The target was Gamma-glutamylcyclotransferase AIG2-like domain-containing protein.

Target sequence: MFAIVYGTLKQGHSNNGILKNSKFVVGGVVRGFKLYYAGFPVAAPSEGDCIKVEVWDIGNPENDKTATETLQRLDWLEGYREDAPDGSMYLRKPVTVFTDDGGRVEGQMYVGNSRSWRDFKAMREMGKDETGIYQWP

Starting minibinder: SRLLAILAAQPGLSAEEVMDEIGRFVGENLFNRIPDAGRTPEDFEEVISDLRDVRGRQRNPEVREYLDVLIDANENFLRIFRRQLAER

Structure prediction before any mutation:
């Protein structure tokens, strides 16, 4: 399972320790999203926009206890409940990553839940880099 | 209030700069300082209180709206976090 991260879970950021038993694979971009800034990053659907991400291999949560624990810690951090997603702070969703080496991978990314973030539009957008891609610094 | 002190130390900030400082304060006091296992409901309560103190003094409607959004978001985080703790 690939965890696709764009914020505090990235290398050198405060929550990266959750991925201590996981492997960084590659950087890339996810299309169809932008970042909002509220002291922390929030990815939200946005046609024509892209966000900069990292791809992490957490192992197989279905048959590896360490991978299961990693996924549970990620879900805890992001406030995601698989059995009650409408009440979640973020939603864990499948995305395609266009990798920096020119390939594609499928992974899971935590995106803002519009039911918990009623006014995304009133939040401030992150700045784009020189290529027009949103990035959490 | 920690946030009031931060803003008072930087007179003459534009509305955009004030909102940048507010967002940084939330990140530094909740998400960037506190790893997943170390966050408590009191951490959210303190940040919410700091945000409300600044909101009470802020006259610019754009800054007031941004503060309202941040307060609502953090109140939602706190509600969800309390539910998670109660279910452990």
């Amino acid at each position: 399972m690939f965890a696709i991260v764009y914020g505090t879970l990235k290398q050198g950021h405060s929550n990266n320790g959750i991925l201590k038993n996981s492997k960084f694979v590659v950087g890339g971009v996810v299309r169809g999203f932008k970042l909002y800034y509220a002291g922390f990053p929030v990815a939200a659907p946005s046609e024509g926009d892209c966000i900069k991400v990292e791809v992490w291999d957490i192992g197989n949560p279905e048959n590896d206890k360490t991978a299961t624990e990693t996924l549970q810690r990620l879900d805890w951090l992001e406030g995601y409940r698989e059995d009650a997603p409408d009440g979640s702070m973020y939603l864990r969703k499948p995305v395609t990553v266009f990798t920096d080496d020119g390939g594609r991978v499928e992974g899971q990314m935590y995106v803002g839940n519009s039911r918990s973030w009623r006014d995304f539009k009133a939040m401030r957008e992150m700045g784009k880099d020189e290529t027009g891609i949103y990035q959490w610094p | 209030s920690r946030l009031l002190a931060i803003l008072a130390a930087q007179p003459g900030l534009s509305a955009e700069e004030v909102m940048d400082e507010i967002g940084r304060f939330v990140g530094e006091n909740l998400f960037n300082r506190i790893p997943d296992a170390g966050r408590t409901p009191e951490d959210f309560e303190e940040v919410i209180s700091d945000l409300r103190d600044v909101r009470g003094r802020q006259r610019n409607p754009e800054v007031r709206e941004y503060l309202d959004v941040l307060i609502d978001a953090n109140e939602n985080f706190l509600r969800i976090f309390r539910r998670q703790l109660a279910e452990r």

All structures and binding outcomes here came from computational prediction, and none was measured experimentally.

The first variant combined E16M, P35Y, F77Y and E87R, and was inferior to the starting design by the score. The binder's Glu16 and Glu87 had formed salt bridges with target Arg124 and Arg81, while its Phe77, on helix 4, had nestled among target Phe40, Met89, Tyr90 and Trp117. Losing both charge pairs and adding a hydroxyl to that greasy patch could each have hurt, but the variant's placement was too uncertain to tell.

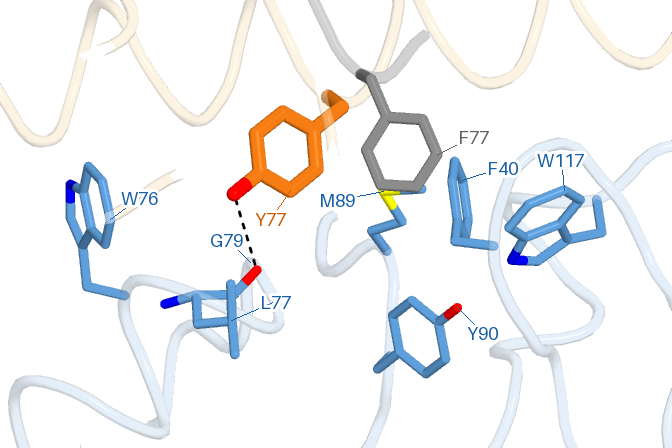
F77Y near target Phe40, Met89, Tyr90 and Trp117, with the old side chain gray, the new one orange and target residues blue. Dashes in these pictures mark polar contacts in a single prediction; the text counts only contacts that most of the models share.

G23D and G27A, both on helix 2, left the score about level. Where the glycines had only grazed the target, the new Asp23 reached target Tyr37 and paired with target Arg124, and the new Ala27 rested against target Gly39. The binder's Arg24 lost a backbone hydrogen bond to target Tyr37, possibly offsetting those gains. The baseline, meaning the best design so far, stayed unchanged.

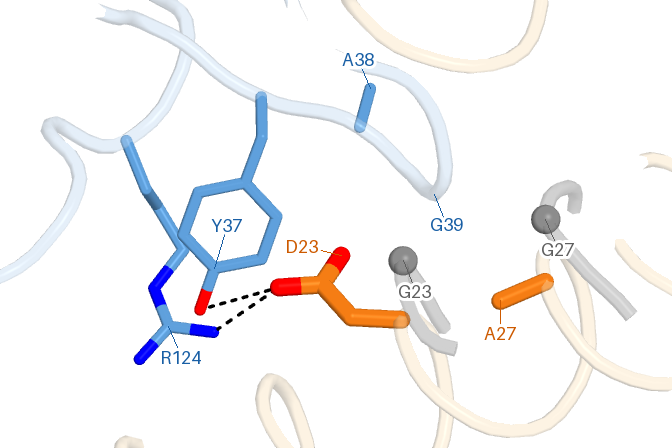
G23D and G27A beside target Tyr37, Ala38, Gly39 and Arg124.

With R39E, F77T, R83L and R88I, the design was inferior by the score and could not be positioned reliably. The binder's Arg39 and Arg83 had hydrogen-bonded to the backbone of target Leu77 and Gly87, and its Arg88 had lain against target Trp76. Threonine was also probably too small and polar to replace the Phe77 ring, though no single change could be blamed.

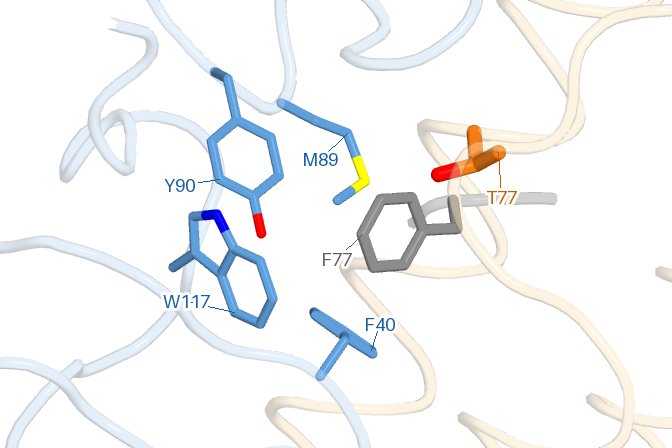
F77T with target Phe40, Met89, Tyr90 and Trp117.

L70V with L85E scored much like the baseline and was not kept. The smaller valine still reached target Ala38, whereas the glutamate gave up the leucine's contact with target Trp76. The binder's Gln84 gained a hydrogen bond to that tryptophan, which may have compensated.

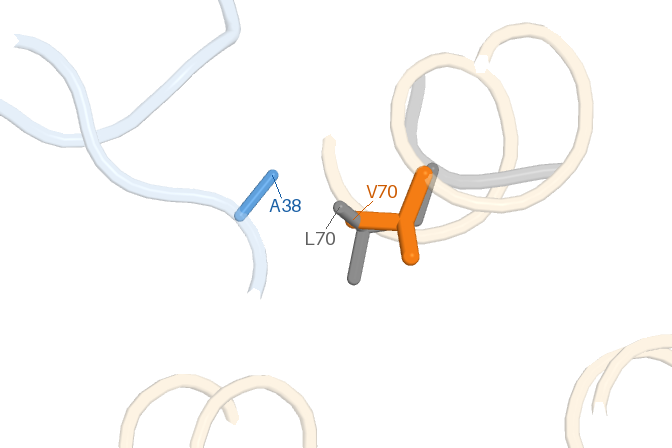
L70V next to target Ala38.

E65I and E87K made no appreciable difference to the score and were also left behind. Isoleucine only brushed target Ala122, which the glutamate had contacted more fully. Lysine at binder position 87 faced the like charge of target Arg81 but found a new partner in target Asp83, perhaps explaining why the charge reversal was tolerated.

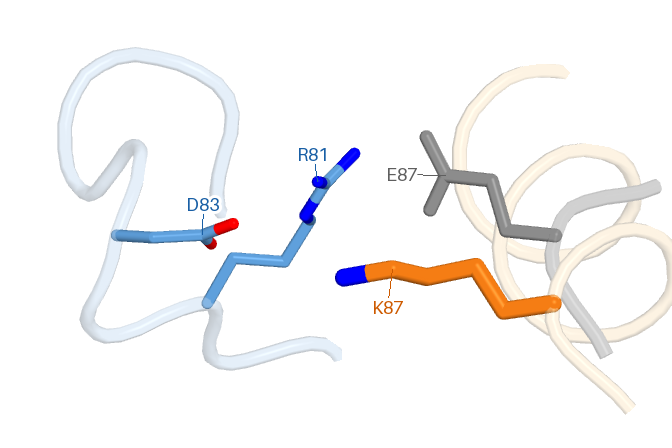
E87K with target Arg81 and Asp83.

The variant carrying D20N and A73K was far inferior by the score, with no dependable binding mode. The binder's Asp20 had paired with target Arg124, and its Ala73 had sat against target Trp117. A long, charged lysine plausibly could not fit where a methyl group had met that ring, although the lost salt bridge was not tested separately.

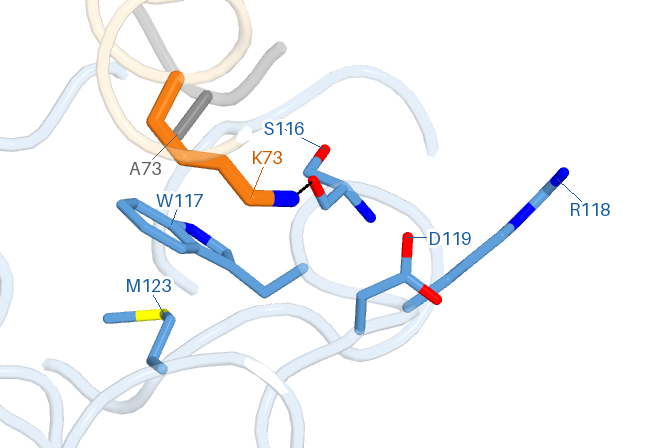
A73K near target Trp117, Arg118, Asp119 and Met123.

E16D, P35L, F77M and F81N together were on a par with the baseline, which stayed in place. The shorter Asp16 kept the salt bridge to target Arg124, while Leu35 and Asn81 only skimmed the target. The binder's Met77 retained target Phe40 and Met89 but lost Tyr90 and Trp117, suggesting that a flexible hydrophobic side chain could do enough of the ring's job.

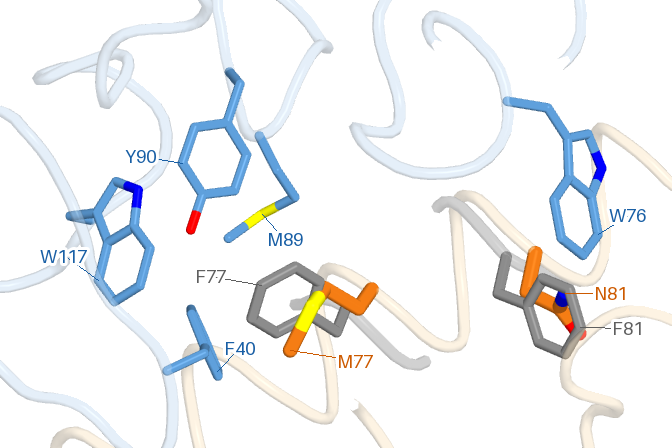
F77M and F81N among target Phe40, Trp76, Met89, Tyr90 and Trp117.

The pair G23A and Y66H was far superior by the score and became the new baseline. Ala23 settled against target Tyr37 and Ala38, and its backbone hydrogen-bonded to that of target Gly39. Alanine also favors a helix more than glycine does, so it may have both steadied helix 2 and filled a small gap. On helix 4, His66 made only light contact with target Ala122, Met123 and Arg124, where tyrosine had leaned on Arg124. The binder's Glu16 now lay against that arginine as well as pairing with it. The two changes shared the credit.

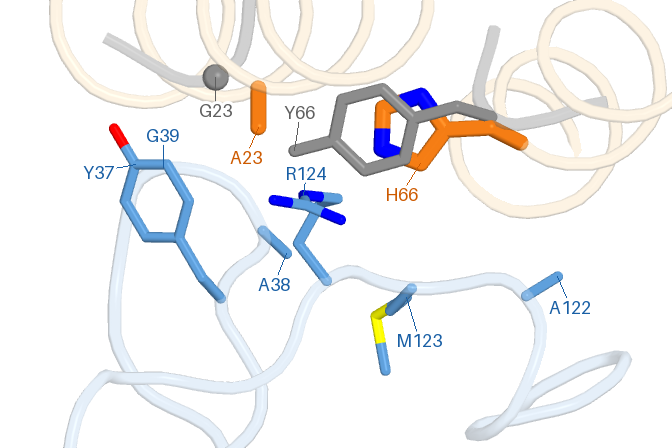
Y66H and G23A with target Tyr37, Ala38, Gly39, Ala122, Met123 and Arg124.

Next came D20T, F31P, I34T and Q58E, which proved superior by the score and were all carried forward. Thr20 gave up the salt bridge to target Arg124, and Pro31 dropped the phenylalanine's contact with target Phe40. In exchange, the binder's loop met the target differently: Thr34 reached target Trp76 and Leu77, which isoleucine had not, Pro35 met target Trp76, and Asn32 hydrogen-bonded to target Asn15. Proline's restricted backbone may have favored this arrangement. Position 58 had no lasting contact before or after.

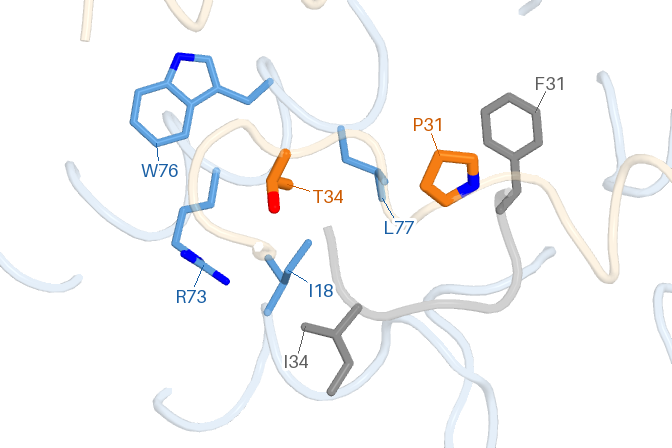
F31P and I34T near target Ile18, Arg73, Trp76 and Leu77, with the old binder overlaid on the new pose.

A variant with E16D, D36E, R83K and Q84L was inferior by the score. The first two changes preserved the existing contacts, while Lys83 drew back from target Arg81. Leu84 still touched target Trp76 but could not make glutamine's hydrogen bond to its backbone, one plausible source of the decline.

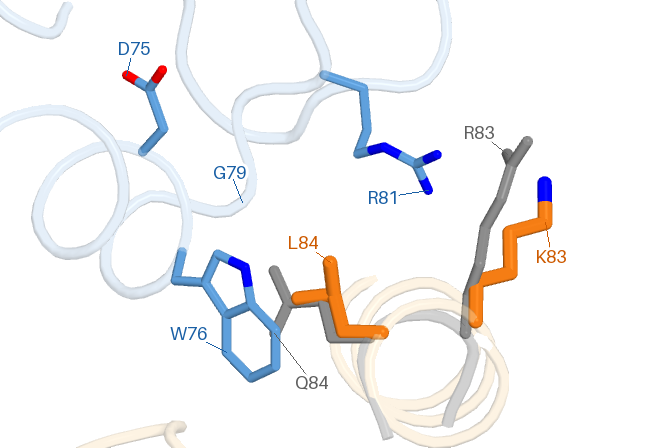
Q84L and R83K beside target Asp75, Trp76, Gly79 and Arg81.

G27A combined with E87Q was far inferior by the score. Ala27 again met target Gly39, and the neutral Gln87 traded the salt bridge with target Arg81 for contact with target Trp76. The binder also lost its hold on target Asn15 and its Phe77 contact with target Trp117. G27A had been tolerated earlier, so the missing charge pair was a suspect, but the altered baseline left room for either change to matter.

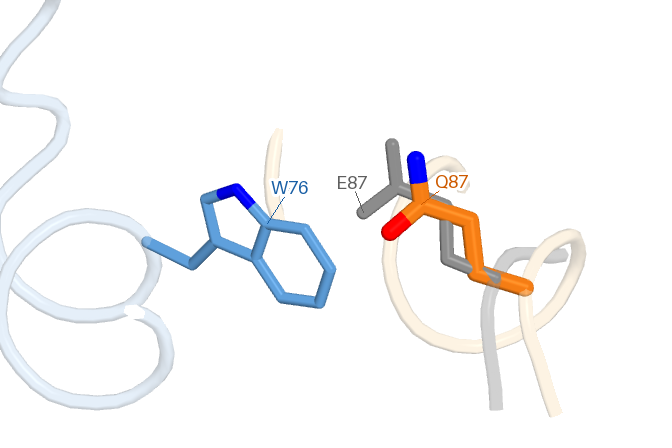
E87Q beside target Trp76, with the old binder overlaid on the new pose.

E16D, T20D, H66Y and Q84R gave a design that was far inferior by the score. Asp20 recovered its salt bridge to target Arg124, and Tyr66 hydrogen-bonded to the backbone of target Tyr37 while contacting target Met123 and Arg124. However, Arg84 swapped the backbone hydrogen bond with target Trp76 for one with target Tyr80, and brought a positive charge close to target Arg81. That repulsion may have outweighed the new contacts.

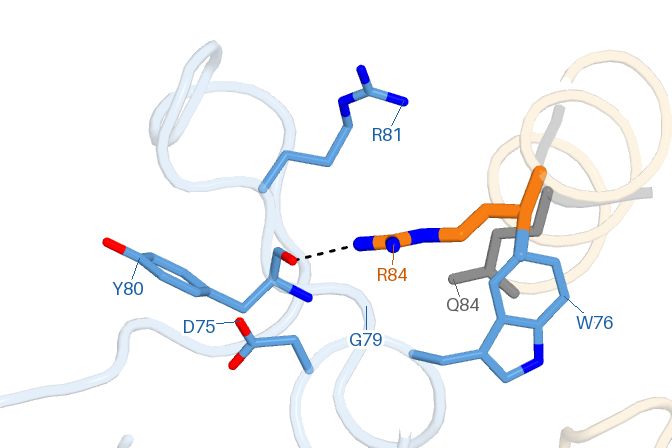
Q84R with target Trp76, Tyr80 and Arg81.

By the score, the combination of E16L, L30I, R33A and E65L was inferior. Leu16 still lay against target Arg124 but could not form a salt bridge. Ala33 grazed target Trp76 and Leu77 instead of Phe40 and Tyr90, and position 30 stayed out of contact. Leu65 kept target Ala122 and removed a like-charge approach to target Asp119, evidently not enough to offset the costs, which may have included the lost salt bridge.

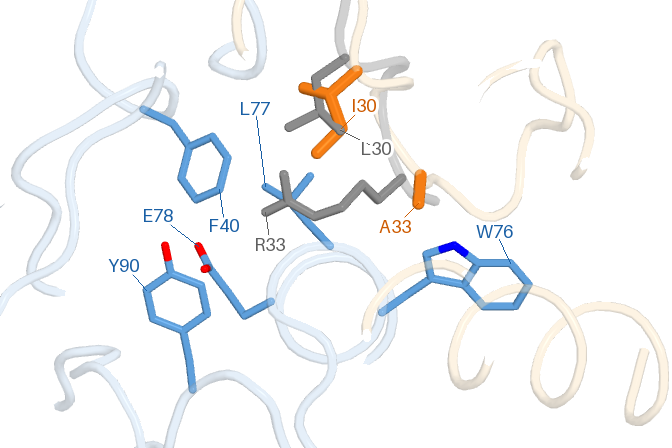
R33A and L30I near target Phe40, Trp76, Leu77 and Tyr90.

V69E with Q84R was far inferior by the score, and the modelled complex was too uncertain to interpret. The binder's Val69 had fitted against target Arg118, Asp119, Ala122 and Met123, so glutamate probably put a charge into a snug site next to another acid. Since Q84R was present again, the valine's share of the loss remained unclear.

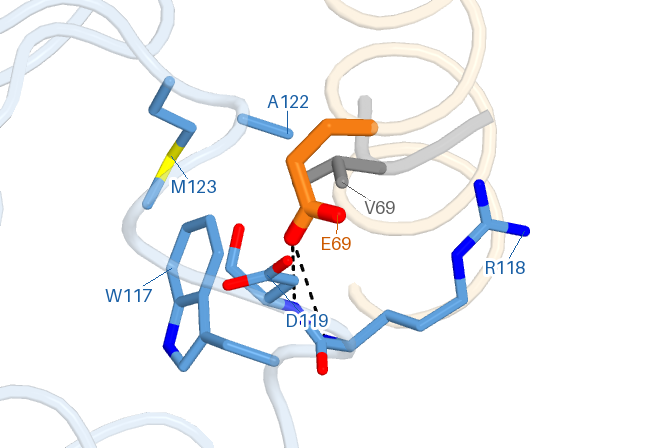
V69E among target Arg118, Asp119, Ala122 and Met123.

The changes G27N and N76L also came out far inferior by the score. Leu76 kept the contact with target Met89 but lost asparagine's hydrogen bond to the backbone of target Ser116. Asn27 only brushed target Thr8, Ser14 and Gly39, while the binder's Ala23 lost contact with target Ala38. Both a missing polar anchor and a disturbed helix 2 were plausible causes.

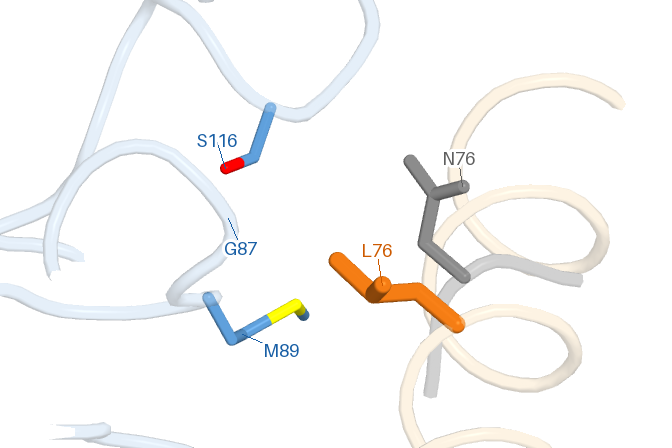
N76L with target Gly87, Met89 and Ser116.

D36W and H66Y yielded a variant far inferior to the baseline by the score. The new tryptophan lay against target Arg73 and Trp76, where aspartate had made little contact, and Tyr66 again reached target Tyr37, Met123 and Arg124. Yet the binder's Glu16, Ala23 and Asp68 lost their packing against target Arg124, Ala38 and Arg118, respectively. The larger rings may have gained local contact at the expense of the wider fit.

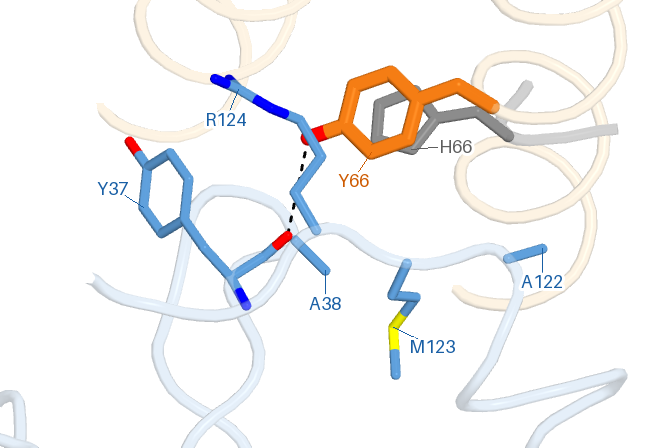
H66Y beside target Tyr37, Ala38, Met123 and Arg124.

E46R and N74T, on helices 3 and 4, were superior by the score and entered the baseline. Neither position had a persistent target contact before or after. The binder's Arg79 gained a hydrogen bond to the backbone of target Gly87, but the contacts did not explain how, so any benefit was presumably indirect.

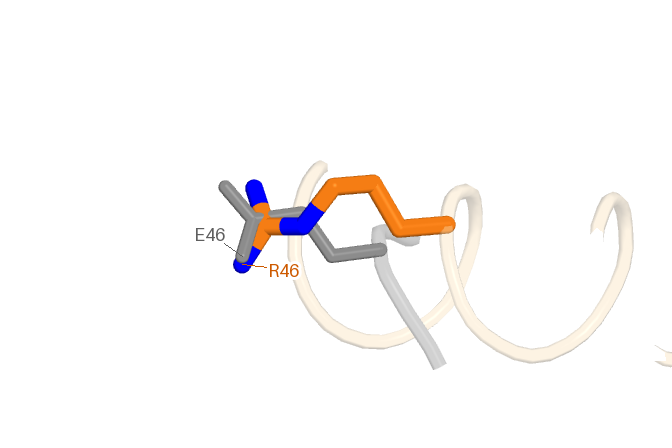
E46R, with no target residue near enough to be drawn.

A23M paired with D72A was far inferior by the score and produced no trustworthy placement. The binder's Ala23 had fitted closely against target Tyr37, Ala38 and Gly39, and methionine was probably too long for a site that had accepted alanine and, earlier, aspartate. D72A also shortened a side chain that had rested against target Arg118.

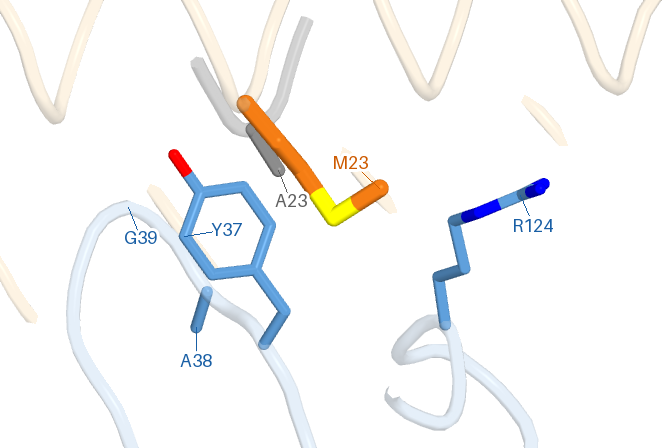
A23M with target Tyr37, Ala38, Gly39 and Arg124.

With T20D and Q84R, the result was far inferior by the score. Asp20 turned threonine's hydrogen bond with target Arg124 into a salt bridge, while Arg84 again abandoned the backbone of target Trp76 for that of Tyr80 and approached target Arg81. Every variant containing Q84R had fallen far behind, which pointed to that arginine, although it was never tested alone.

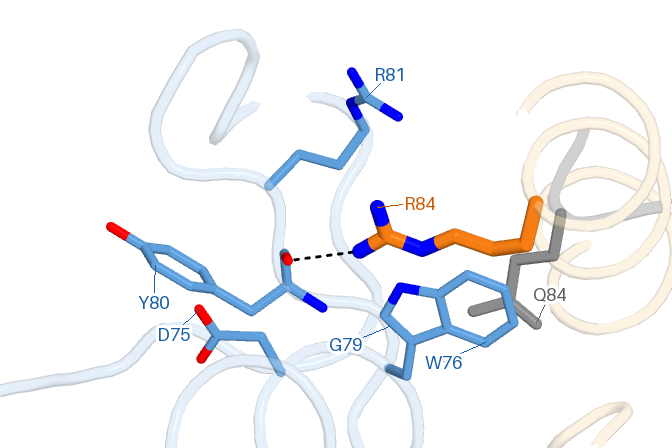
Q84R near target Trp76, Gly79, Tyr80 and Arg81.

The best design overall carried D20T, G23A, F31P, I34T, E46R, Q58E, Y66H and N74T. It was far superior to the start by the score, and its interface was predicted with confidence.

Final minibinder: SRLLAILAAQPGLSAEEVMTEIARFVGENLPNRTPDAGRTPEDFERVISDLRDVRGRERNPEVREHLDVLIDATENFLRIFRRQLAER

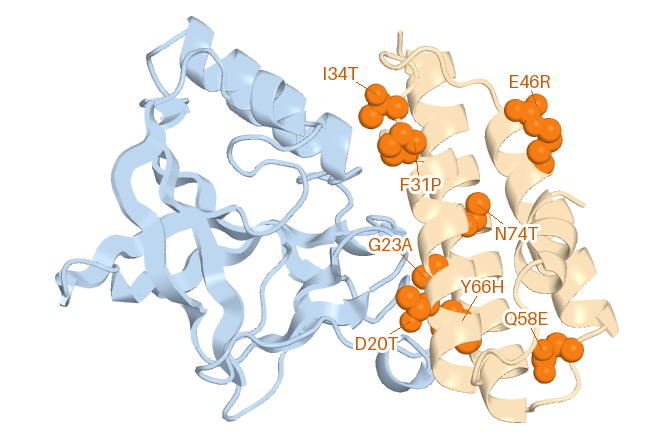
The whole final complex, with the target pale blue, the binder pale orange and side chains that differ from the start as orange spheres.

For this target, the predictions favored a close fit by helices 2 and 4 and by the loop following helix 2, though the grouped changes made each positional preference an inference. On helix 2, they favored a small Ala23 against target Tyr37 to Gly39, with an acidic residue at 16 and neutral Thr20 facing target Arg124. In the loop, they favored the arrangement that came with Pro31 and Thr34, in which Asn32 met target Asn15 and Thr34 and Pro35 met target Trp76.

On helix 4, the favored hydrophobic residues were a compact Val69 by target Met123, a small Ala73 by target Trp117, and Phe77 over target Phe40, Met89, Tyr90 and Trp117, with methionine tolerated there on the starting design. Polar anchors complemented them: Asn76 and Gln84 bonded to the backbone of target Ser116 and Trp76, and Glu87 paired with target Arg81. Histidine at 66 appeared preferable to tyrosine.

The predictions disfavored variants with long side chains at binder positions 23 or 73, a charge at 69, a hydroxyl at 77, leucine in place of the polar anchors at 76 and 84, or arginine at 84 beside target Arg81. Added contacts or salt bridges were no guarantee of better predicted binding, especially when the fit loosened elsewhere.